Mutational analysis of a nanobody designed against a glutaredoxin domain

The target is a eukaryotic glutaredoxin domain-containing protein.

Target sequence: MGLLASRPSGSAMDIESTISENDMVVFATSTCPFCAQAISRLQQEGFEPKVIYLDGATRSVLASKTGQTSVPQVFVKSQFIGGCNDGGLGGTLPLLANGTIKEMMES

Starting nanobody (VHH), numbered sequentially along the chain: QVQLQESGGGLVAAGGSLRLSCAASGNISSIILTGWYRQAPGKERELVASITRYGDTNYADSVKGRFTISRDNAKNTVYLAMASLKPEDTAVYYCAALSRVPSYSGPSRFKLEVYWGQGTQVTVSS

Modelled complex:
């Protein structure tokens, strides 16, 4: 921790901490239908994702980390699993359907 | 530690077929998902197909009906059978395994690791 004063949500430091400190994170924008779909499907399966709404600056920081500019961007146990239907390890909905996310979350 | 060895790439005419192989060694019991990913020049790496340790499969829409992923547990090998190949399928194909390994620090008893193969070129000529 390099700063005493809190920073607005979405800075580069906030993104890394959010991913490492939470088992399931969805980076989203408020008007994104695929974000809503991914979040809803995770909740239907009994998960409670930490949802972070991005602005332009934080969206750029996230894109440089993942190589993806689209939303949502979903992390499970610090692994980038992709967006709603693709990216990362294959996307939220496919990895829910085949049981992979459940297995990643088991301790 | 999981090691992945890919094979089976090459040059093929459009409409043709290839079969890629991904042989796993090391801590293979830790693998929960094996997948084939591809990356064309100037493009992001994308999932092509995956198979869980229980045999559940998933396919990218662009390959459904043309590609089949399968596993031979006796050989610890995952295959990608590619048929009706198109020039758009030209890419380096990578095998990857998602493993769930013990963790002795932190709140979780397990951590996740992803292991990648070296990649094999598939080129589909028009």
């Amino acid at each position: 921790m390099g700063l005493l004063a809190s920073r607005p949500s979405g800075s580069a430091m906030d993104i890394e901490s959010t991913i490492s400190e939470n088992d399931m994170v969805v980076f989203a924008t408020s008007t994104c239908p695929f974000c809503a779909q991914a979040i809803s499907r995770l909740q239907q399966e009994g998960f409670e994702p930490k949802v972070i709404y991005l602005d332009g600056a934080t969206r750029s920081v996230l894109a440089s980390k993942t190589g993806q500019t689209s939303v949502p961007q979903v992390f499970v146990k610090s692994q980038f699993i992709g967006g709603c239907n693709d990216g990362g390890l294959g996307g939220t909905l496919p990895l829910l359907a085949n049981g992979t996310i459940k297995e990643m979350m088991e301790s | 530690q999981v090691q992945l060895q890919e094979s089976g790439g090459g040059l093929v005419a459009a409409g043709g077929s290839l079969r890629l192989s991904c042989a796993a060694s090391g801590n293979i019991s830790s693998i929960i998902l094996t997948g084939w990913y591809r990356q064309a020049p100037g493009k992001e790496r994308e999932l092509v197909a995956s198979i869980t340790r229980y045999g559940d499969t998933n396919y990218a829409d662009s390959v459904k009906g043309r590609f089949t992923i399968s596993r031979d547990n006796a050989k610890n090998t995952v295959y990608l059978a590619m048929a009706s190949l198109k020039p758009e399928d030209t890419a380096v194909y990578y095998c990857a395994a998602l493993s769930r390994v013990p963790s002795y620090s932190g709140p979780s008893r397990f951590k996740l690791e992803v292991y990648w193969g070296q990649g094999t070129q598939v080129t589909v000529s028009s």

Every structure and every effect on binding described here is a computed prediction, not a measurement.

Round 1 mutates the nanobody's CDR1, changing L to N at position 33, and predicted binding is reduced. L33 only grazes target L95 and T100, whereas N33 rests against T100 and hydrogen-bonds to it. Binder S50 also gains a hydrogen bond to target N98. The added bonds do not explain the result, although an amide may pay more for shedding water beside this helical patch than it recovers by bonding. The starting design remains the incumbent.

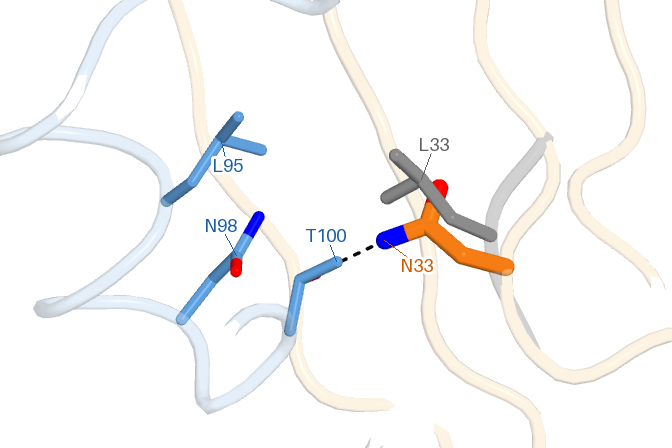
L to N at position 33 near target L95, N98 and T100, with the old side chain gray, the new one orange and target residues blue. In every panel, a dashed line is a polar contact in that particular model; the description keeps to bonds found in a majority of the models.

Round 2 combines S to A at position 99 with V to L at position 114, both in CDR3. Predicted binding is improved. Neither side chain at position 99 keeps a steady contact with the target. V114 hardly reaches target Q79 and L89, but the longer L114 packs against L89, a good match of nonpolar side chains. Elsewhere, binder I32 gains contact with target M104, and binder L98 with target Q79. The reach of leucine is a plausible cause, but neither mutation is tested alone. The double mutant becomes the incumbent.

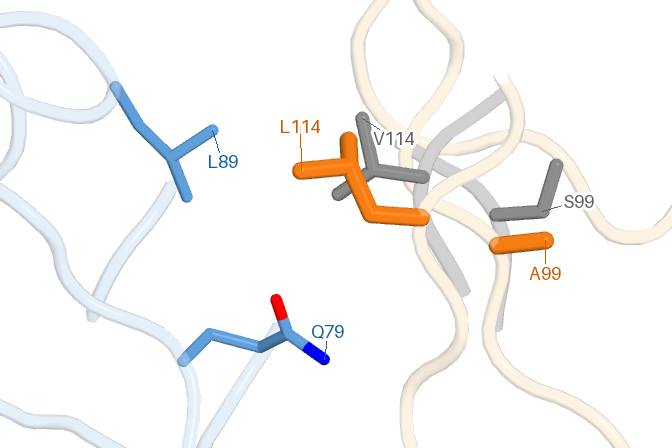
V to L at position 114 and S to A at position 99, with target Q79 and L89.

Round 3 changes L to F at position 98 in CDR3, which greatly reduces predicted binding. In the incumbent, L98 lies against target Q79 and M104, while the variant cannot be placed on the target with confidence. A larger, rigid ring may not fit the space that leucine occupies. L98 is retained.

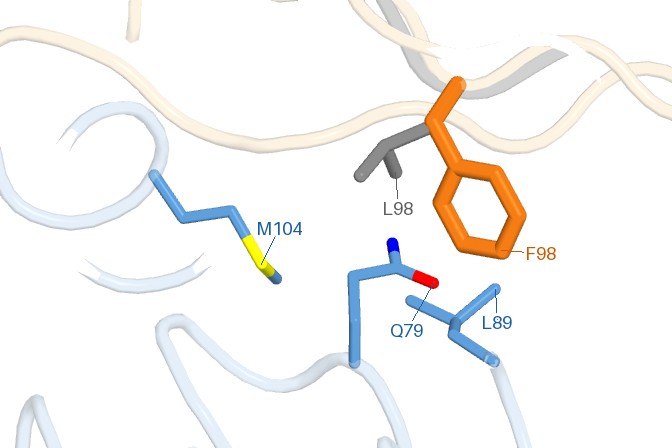
L to F at position 98, overlaid on the incumbent's pose, with target Q79, L89 and M104.

In round 4, the mutation is I to F at position 32 in CDR1, and predicted binding is reduced. Both side chains pack against target E103 and M104, and binder Y37 gains a hydrogen bond to the backbone of target G88. These contacts offer no clear reason for the decline, though the flat ring may match the helix surface less well than branched isoleucine. The incumbent stands.

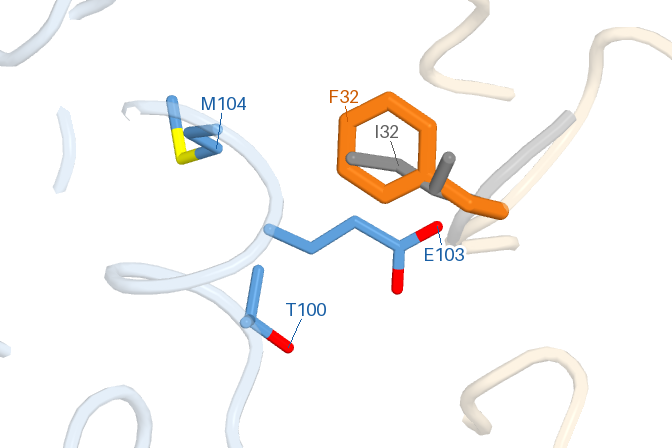
I to F at position 32, with target T100, E103 and M104.

Round 5 repeats L to N at position 33, now in the presence of A99 and L114. Once more, predicted binding is reduced. Leucine's glancing contacts with target L89, L95 and T100 give way to packing and a hydrogen bond at T100. The same result in both backgrounds suggests that a nonpolar side chain near the target's leucines is worth more than this bond. The mutation is dropped.

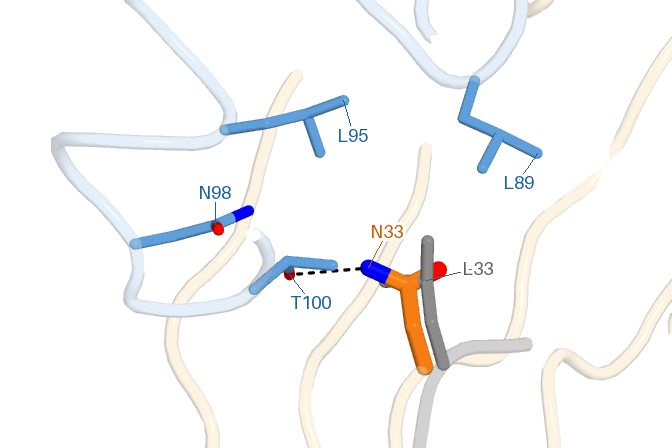
L to N at position 33, with target L89, L95, N98 and T100.

Round 6 pairs I to T at position 32 with L to Y at position 114, and predicted binding is sharply reduced. The incumbent sets I32 against target E103 and M104, and L114 against target L89, but the variant yields no reliable model of the complex. Threonine offers less nonpolar surface, and tyrosine adds bulk and a hydroxyl group. Either could disturb the packing, and neither is kept.

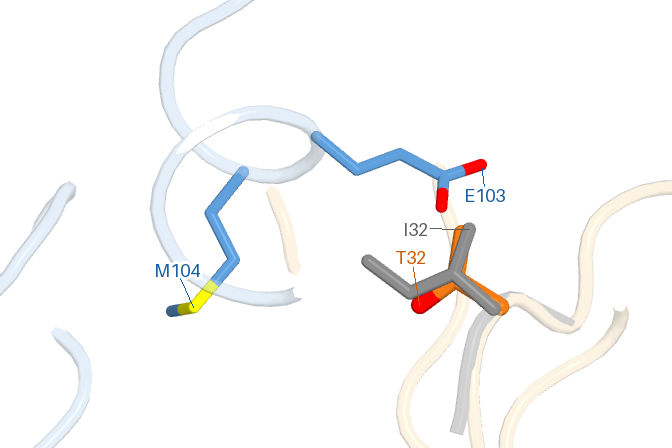
I to T at position 32, overlaid on the incumbent's pose, with target E103 and M104.

Round 7 tests L to T at position 33. The reduction in predicted binding is large. L33 lightly touches target L89, L95 and T100, whereas with T33 the binding arrangement is too uncertain to assign contacts. As with asparagine, a smaller and more polar residue seems unsuitable here, perhaps also because leucine supports the shape of CDR1. L33 stays.

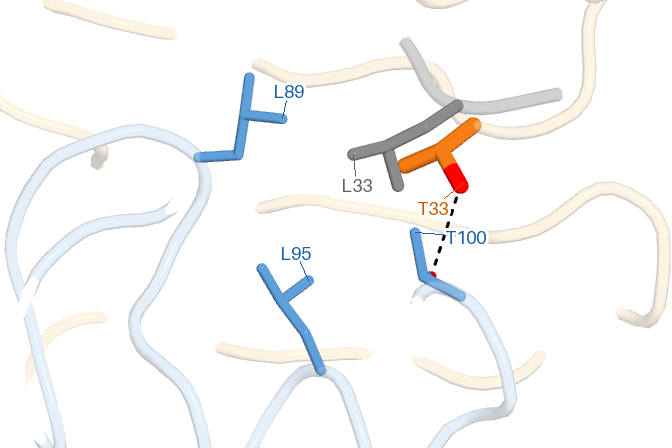
L to T at position 33, with target L89, L95 and T100.

Round 8 introduces T to A at position 57 in CDR2, and predicted binding is improved. Neither residue makes a lasting contact with the target, so local contacts do not account for the gain. Binder Y37, in the framework, acquires a hydrogen bond to the backbone of target G88, which may reflect a small shift in how the nanobody sits. That bond also appears in round 4, so it does not guarantee an improvement. A57 is carried forward.

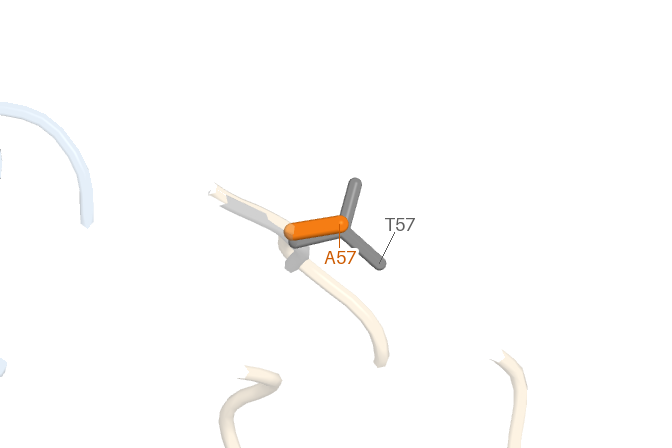
T to A at position 57, with no target residue near enough to be drawn.

In round 9, D to I at position 56, also in CDR2, improves predicted binding. D56 only brushes target N98, while I56 packs against it, and binder N58 gains a hydrogen bond to the same residue. Isoleucine may provide a broader surface for N98 and spare the cost of partly burying a charge, while leaving the target's amide free to bond. The incumbent now includes I56.

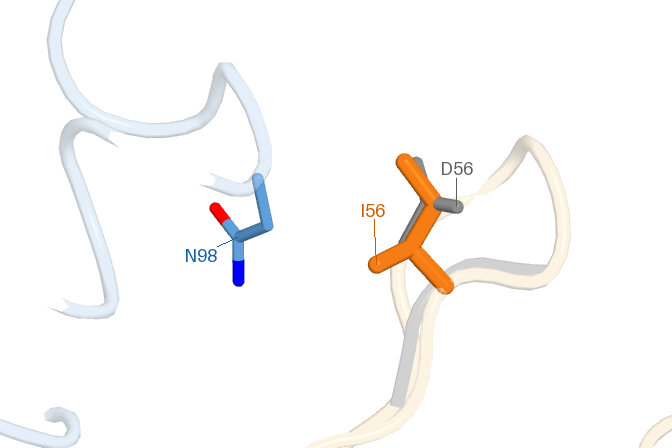
D to I at position 56, with target N98.

Round 10 changes L to D at position 112 in CDR3. Predicted binding is strongly reduced. L112 packs against target K77, Q79 and M104, and its backbone hydrogen-bonds to Q79, which lies in a strand. D112 preserves that bond and the contacts with Q79 and M104 but loses K77, forming no salt bridge with it despite the opposite charge. Hydrogen bonds from binder Y37 and R100 to the target backbone, at G88 and S107 respectively, also disappear. The site appears to need a hydrocarbon side chain against the methionine and the nonpolar stem of the lysine. L112 is retained.

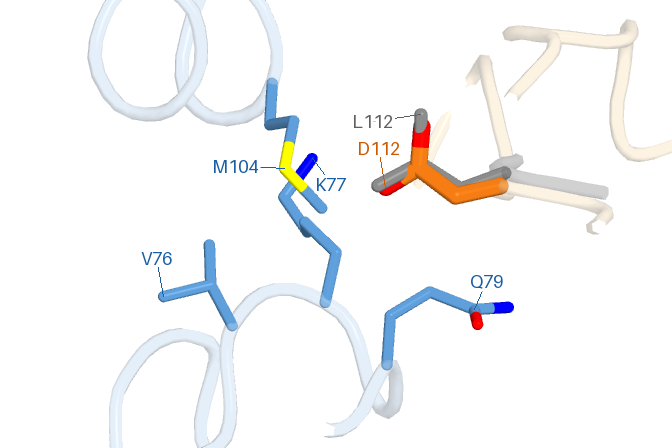
L to D at position 112, with target V76, K77, Q79 and M104.

With I to D at position 32 in round 11, predicted binding is again greatly reduced. The variant has no dependable placement on the target, so its contacts are unknown. In the incumbent's arrangement, aspartate would replace isoleucine's packing against target E103 and M104 with a negative charge next to the glutamate. Repulsion and lost nonpolar contact could both contribute. The mutation is discarded.

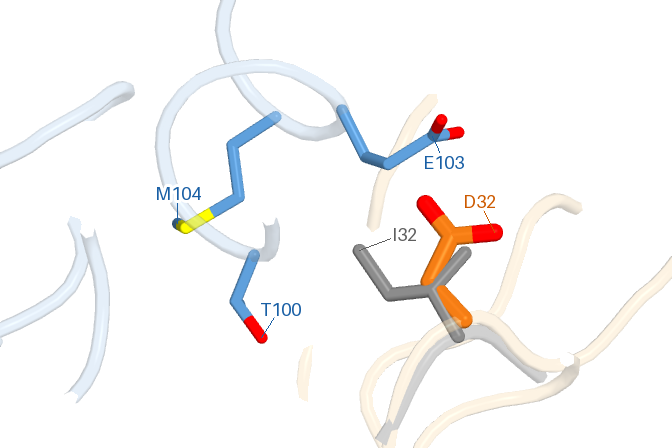
I to D at position 32, with target T100, E103 and M104.

Round 12 changes R to K at position 53 in CDR2 and leaves predicted binding essentially unchanged. R53 both packs against target E103 and forms a salt bridge with it, while K53 keeps only the salt bridge. The positive charge therefore seems to matter more than the exact shape of the side chain, although no neutral residue is tested. The incumbent keeps R53.

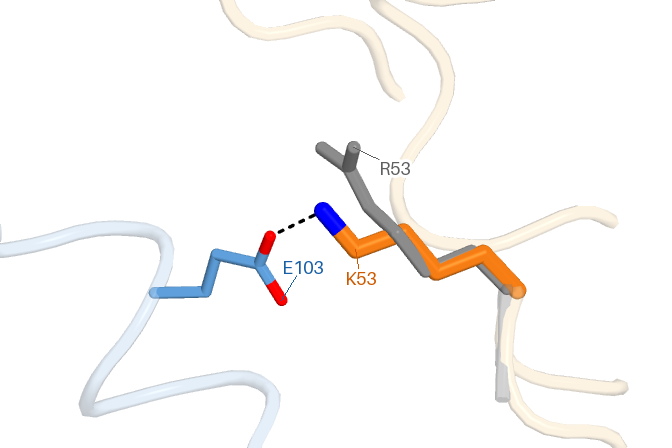
R to K at position 53, with target E103.

Round 13 tests I to G at position 32, and a large reduction in predicted binding follows. Without a side chain, G32 loses target M104 and scarcely meets E103. Binder L98 loses its contact with target Q79, and binder R100 its hydrogen bond to the backbone of target E106. Binder Y37 moves its hydrogen bond from the backbone of target G88 to that of L89 and packs there, and binder L112 gains contact with target E103. These gains evidently do not compensate, suggesting that isoleucine helps seat the wider interface. I32 stays.

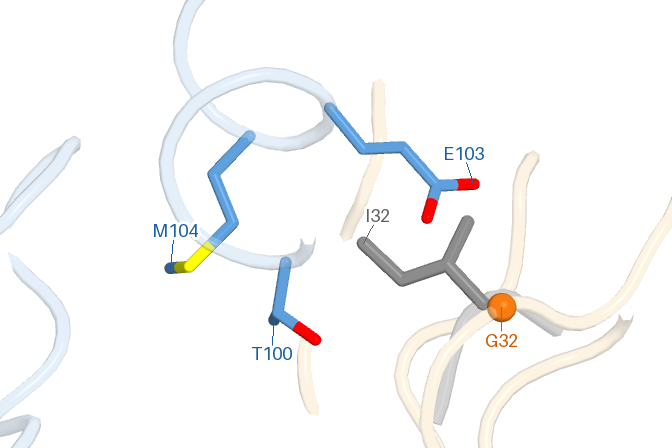
I to G at position 32, with target T100, E103 and M104.

Round 14 combines N to D at position 58 in CDR2 with S to G at position 108 in CDR3. Predicted binding is about the same. D58 hydrogen-bonds to target N98 as N58 does, consistent with the ability of both side chains to accept a bond from an amide. Position 108 trades a marginal contact with target K77 for one with target S107. Both mutations seem tolerated, though opposing effects could cancel, and neither is adopted.

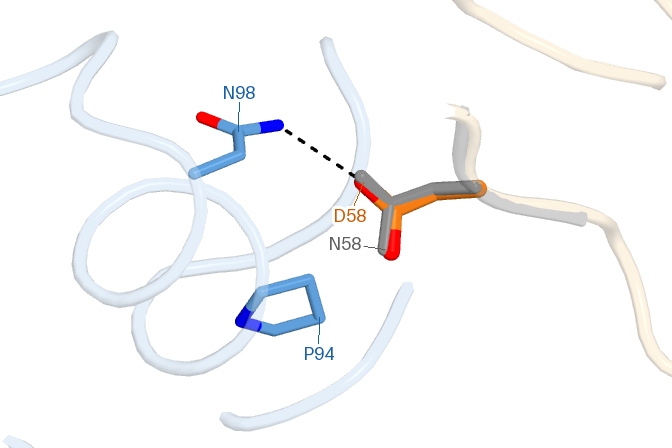
N to D at position 58, with target P94 and N98.

In round 15, T to D at position 52 in CDR2 accompanies L to N at position 98, and predicted binding is greatly reduced. In the incumbent, binder T52 rests on target N98, and binder L98 lies against target Q79, L89 and M104. No trustworthy complex emerges for the variant. An amide in place of leucine would plausibly suit that largely nonpolar patch poorly, but the new charge at position 52 could also be responsible. The incumbent is kept.

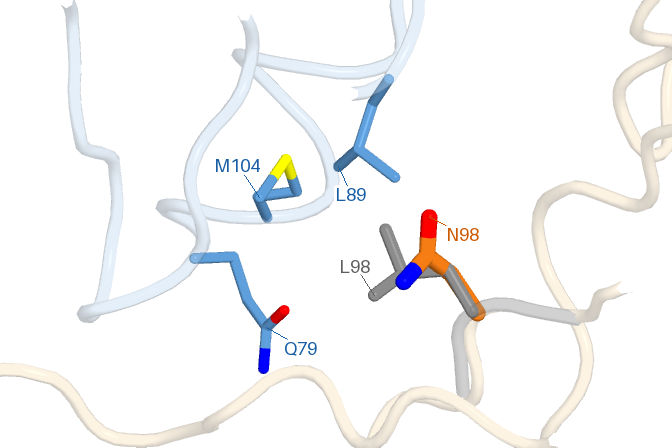
L to N at binder position 98, overlaid on the incumbent's pose, with target Q79, L89 and M104.

Round 16 joins I to T at position 32 with N to S at position 58. Together they sharply reduce predicted binding. I32 packs against target E103 and M104, and N58 bonds to target N98, but the variant's position on the target is unresolved. Threonine may weaken the packing, in line with the other results at position 32, while serine may be too short for the bond. Their effects cannot be separated, and both are dropped.

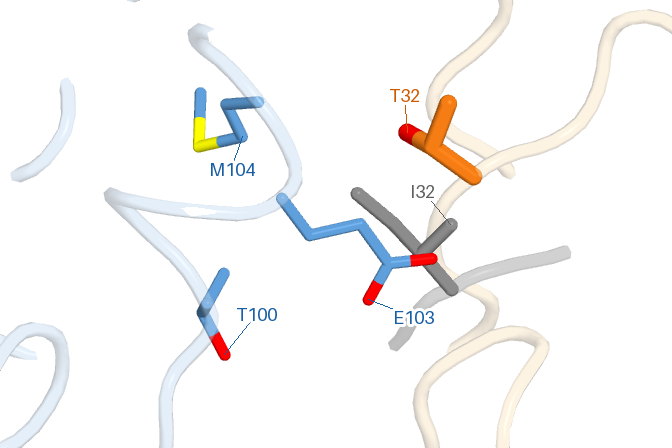
I to T at position 32, with target T100, E103 and M104.

The best design is the incumbent established in round 9. It carries D to I at position 56, T to A at position 57, S to A at position 99 and V to L at position 114. Its predicted binding is greatly improved over the starting design, and its interface is modelled with confidence.

Final sequence: QVQLQESGGGLVAAGGSLRLSCAASGNISSIILTGWYRQAPGKERELVASITRYGIANYADSVKGRFTISRDNAKNTVYLAMASLKPEDTAVYYCAALARVPSYSGPSRFKLELYWGQGTQVTVSS

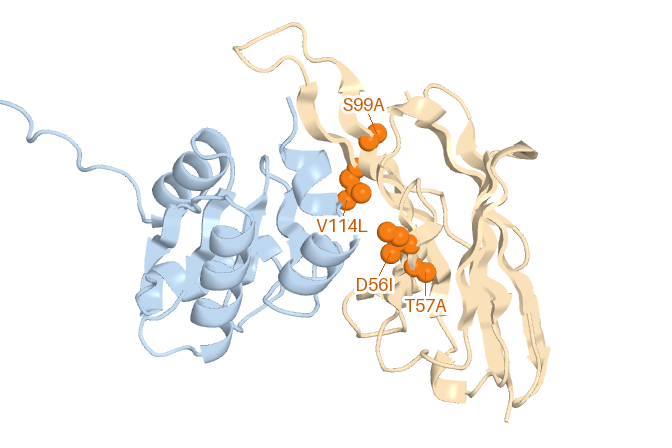
The final complex, with the target pale blue, the binder pale orange and side chains that differ from the start as orange spheres.

The predictions favor a binder that covers target Q79, L89 and M104 with aliphatic side chains. On the binder, this means isoleucine at position 32 against the helix bearing E103 and M104, leucine at positions 98 and 112 against Q79 and M104, and leucine at position 33 beside target T100. Leucine at position 114, which reaches target L89, is favored together with alanine at position 99. Near target N98, isoleucine is preferred to aspartate at binder position 56, and alanine at position 57 helps without touching the target.

Polar contacts surround this core in the models. Binder position 53 can pair either arginine or lysine with target E103, and position 58 can bond to target N98 through asparagine or aspartate. Binder Y37 and R100 bond to the target backbone, and binder F110 rests on target S107, although these positions are not varied. The predictions disfavor phenylalanine at binder positions 32 and 98, aspartate at 32 and 112, glycine at 32, and small polar residues at 33, even when the substitution adds a hydrogen bond.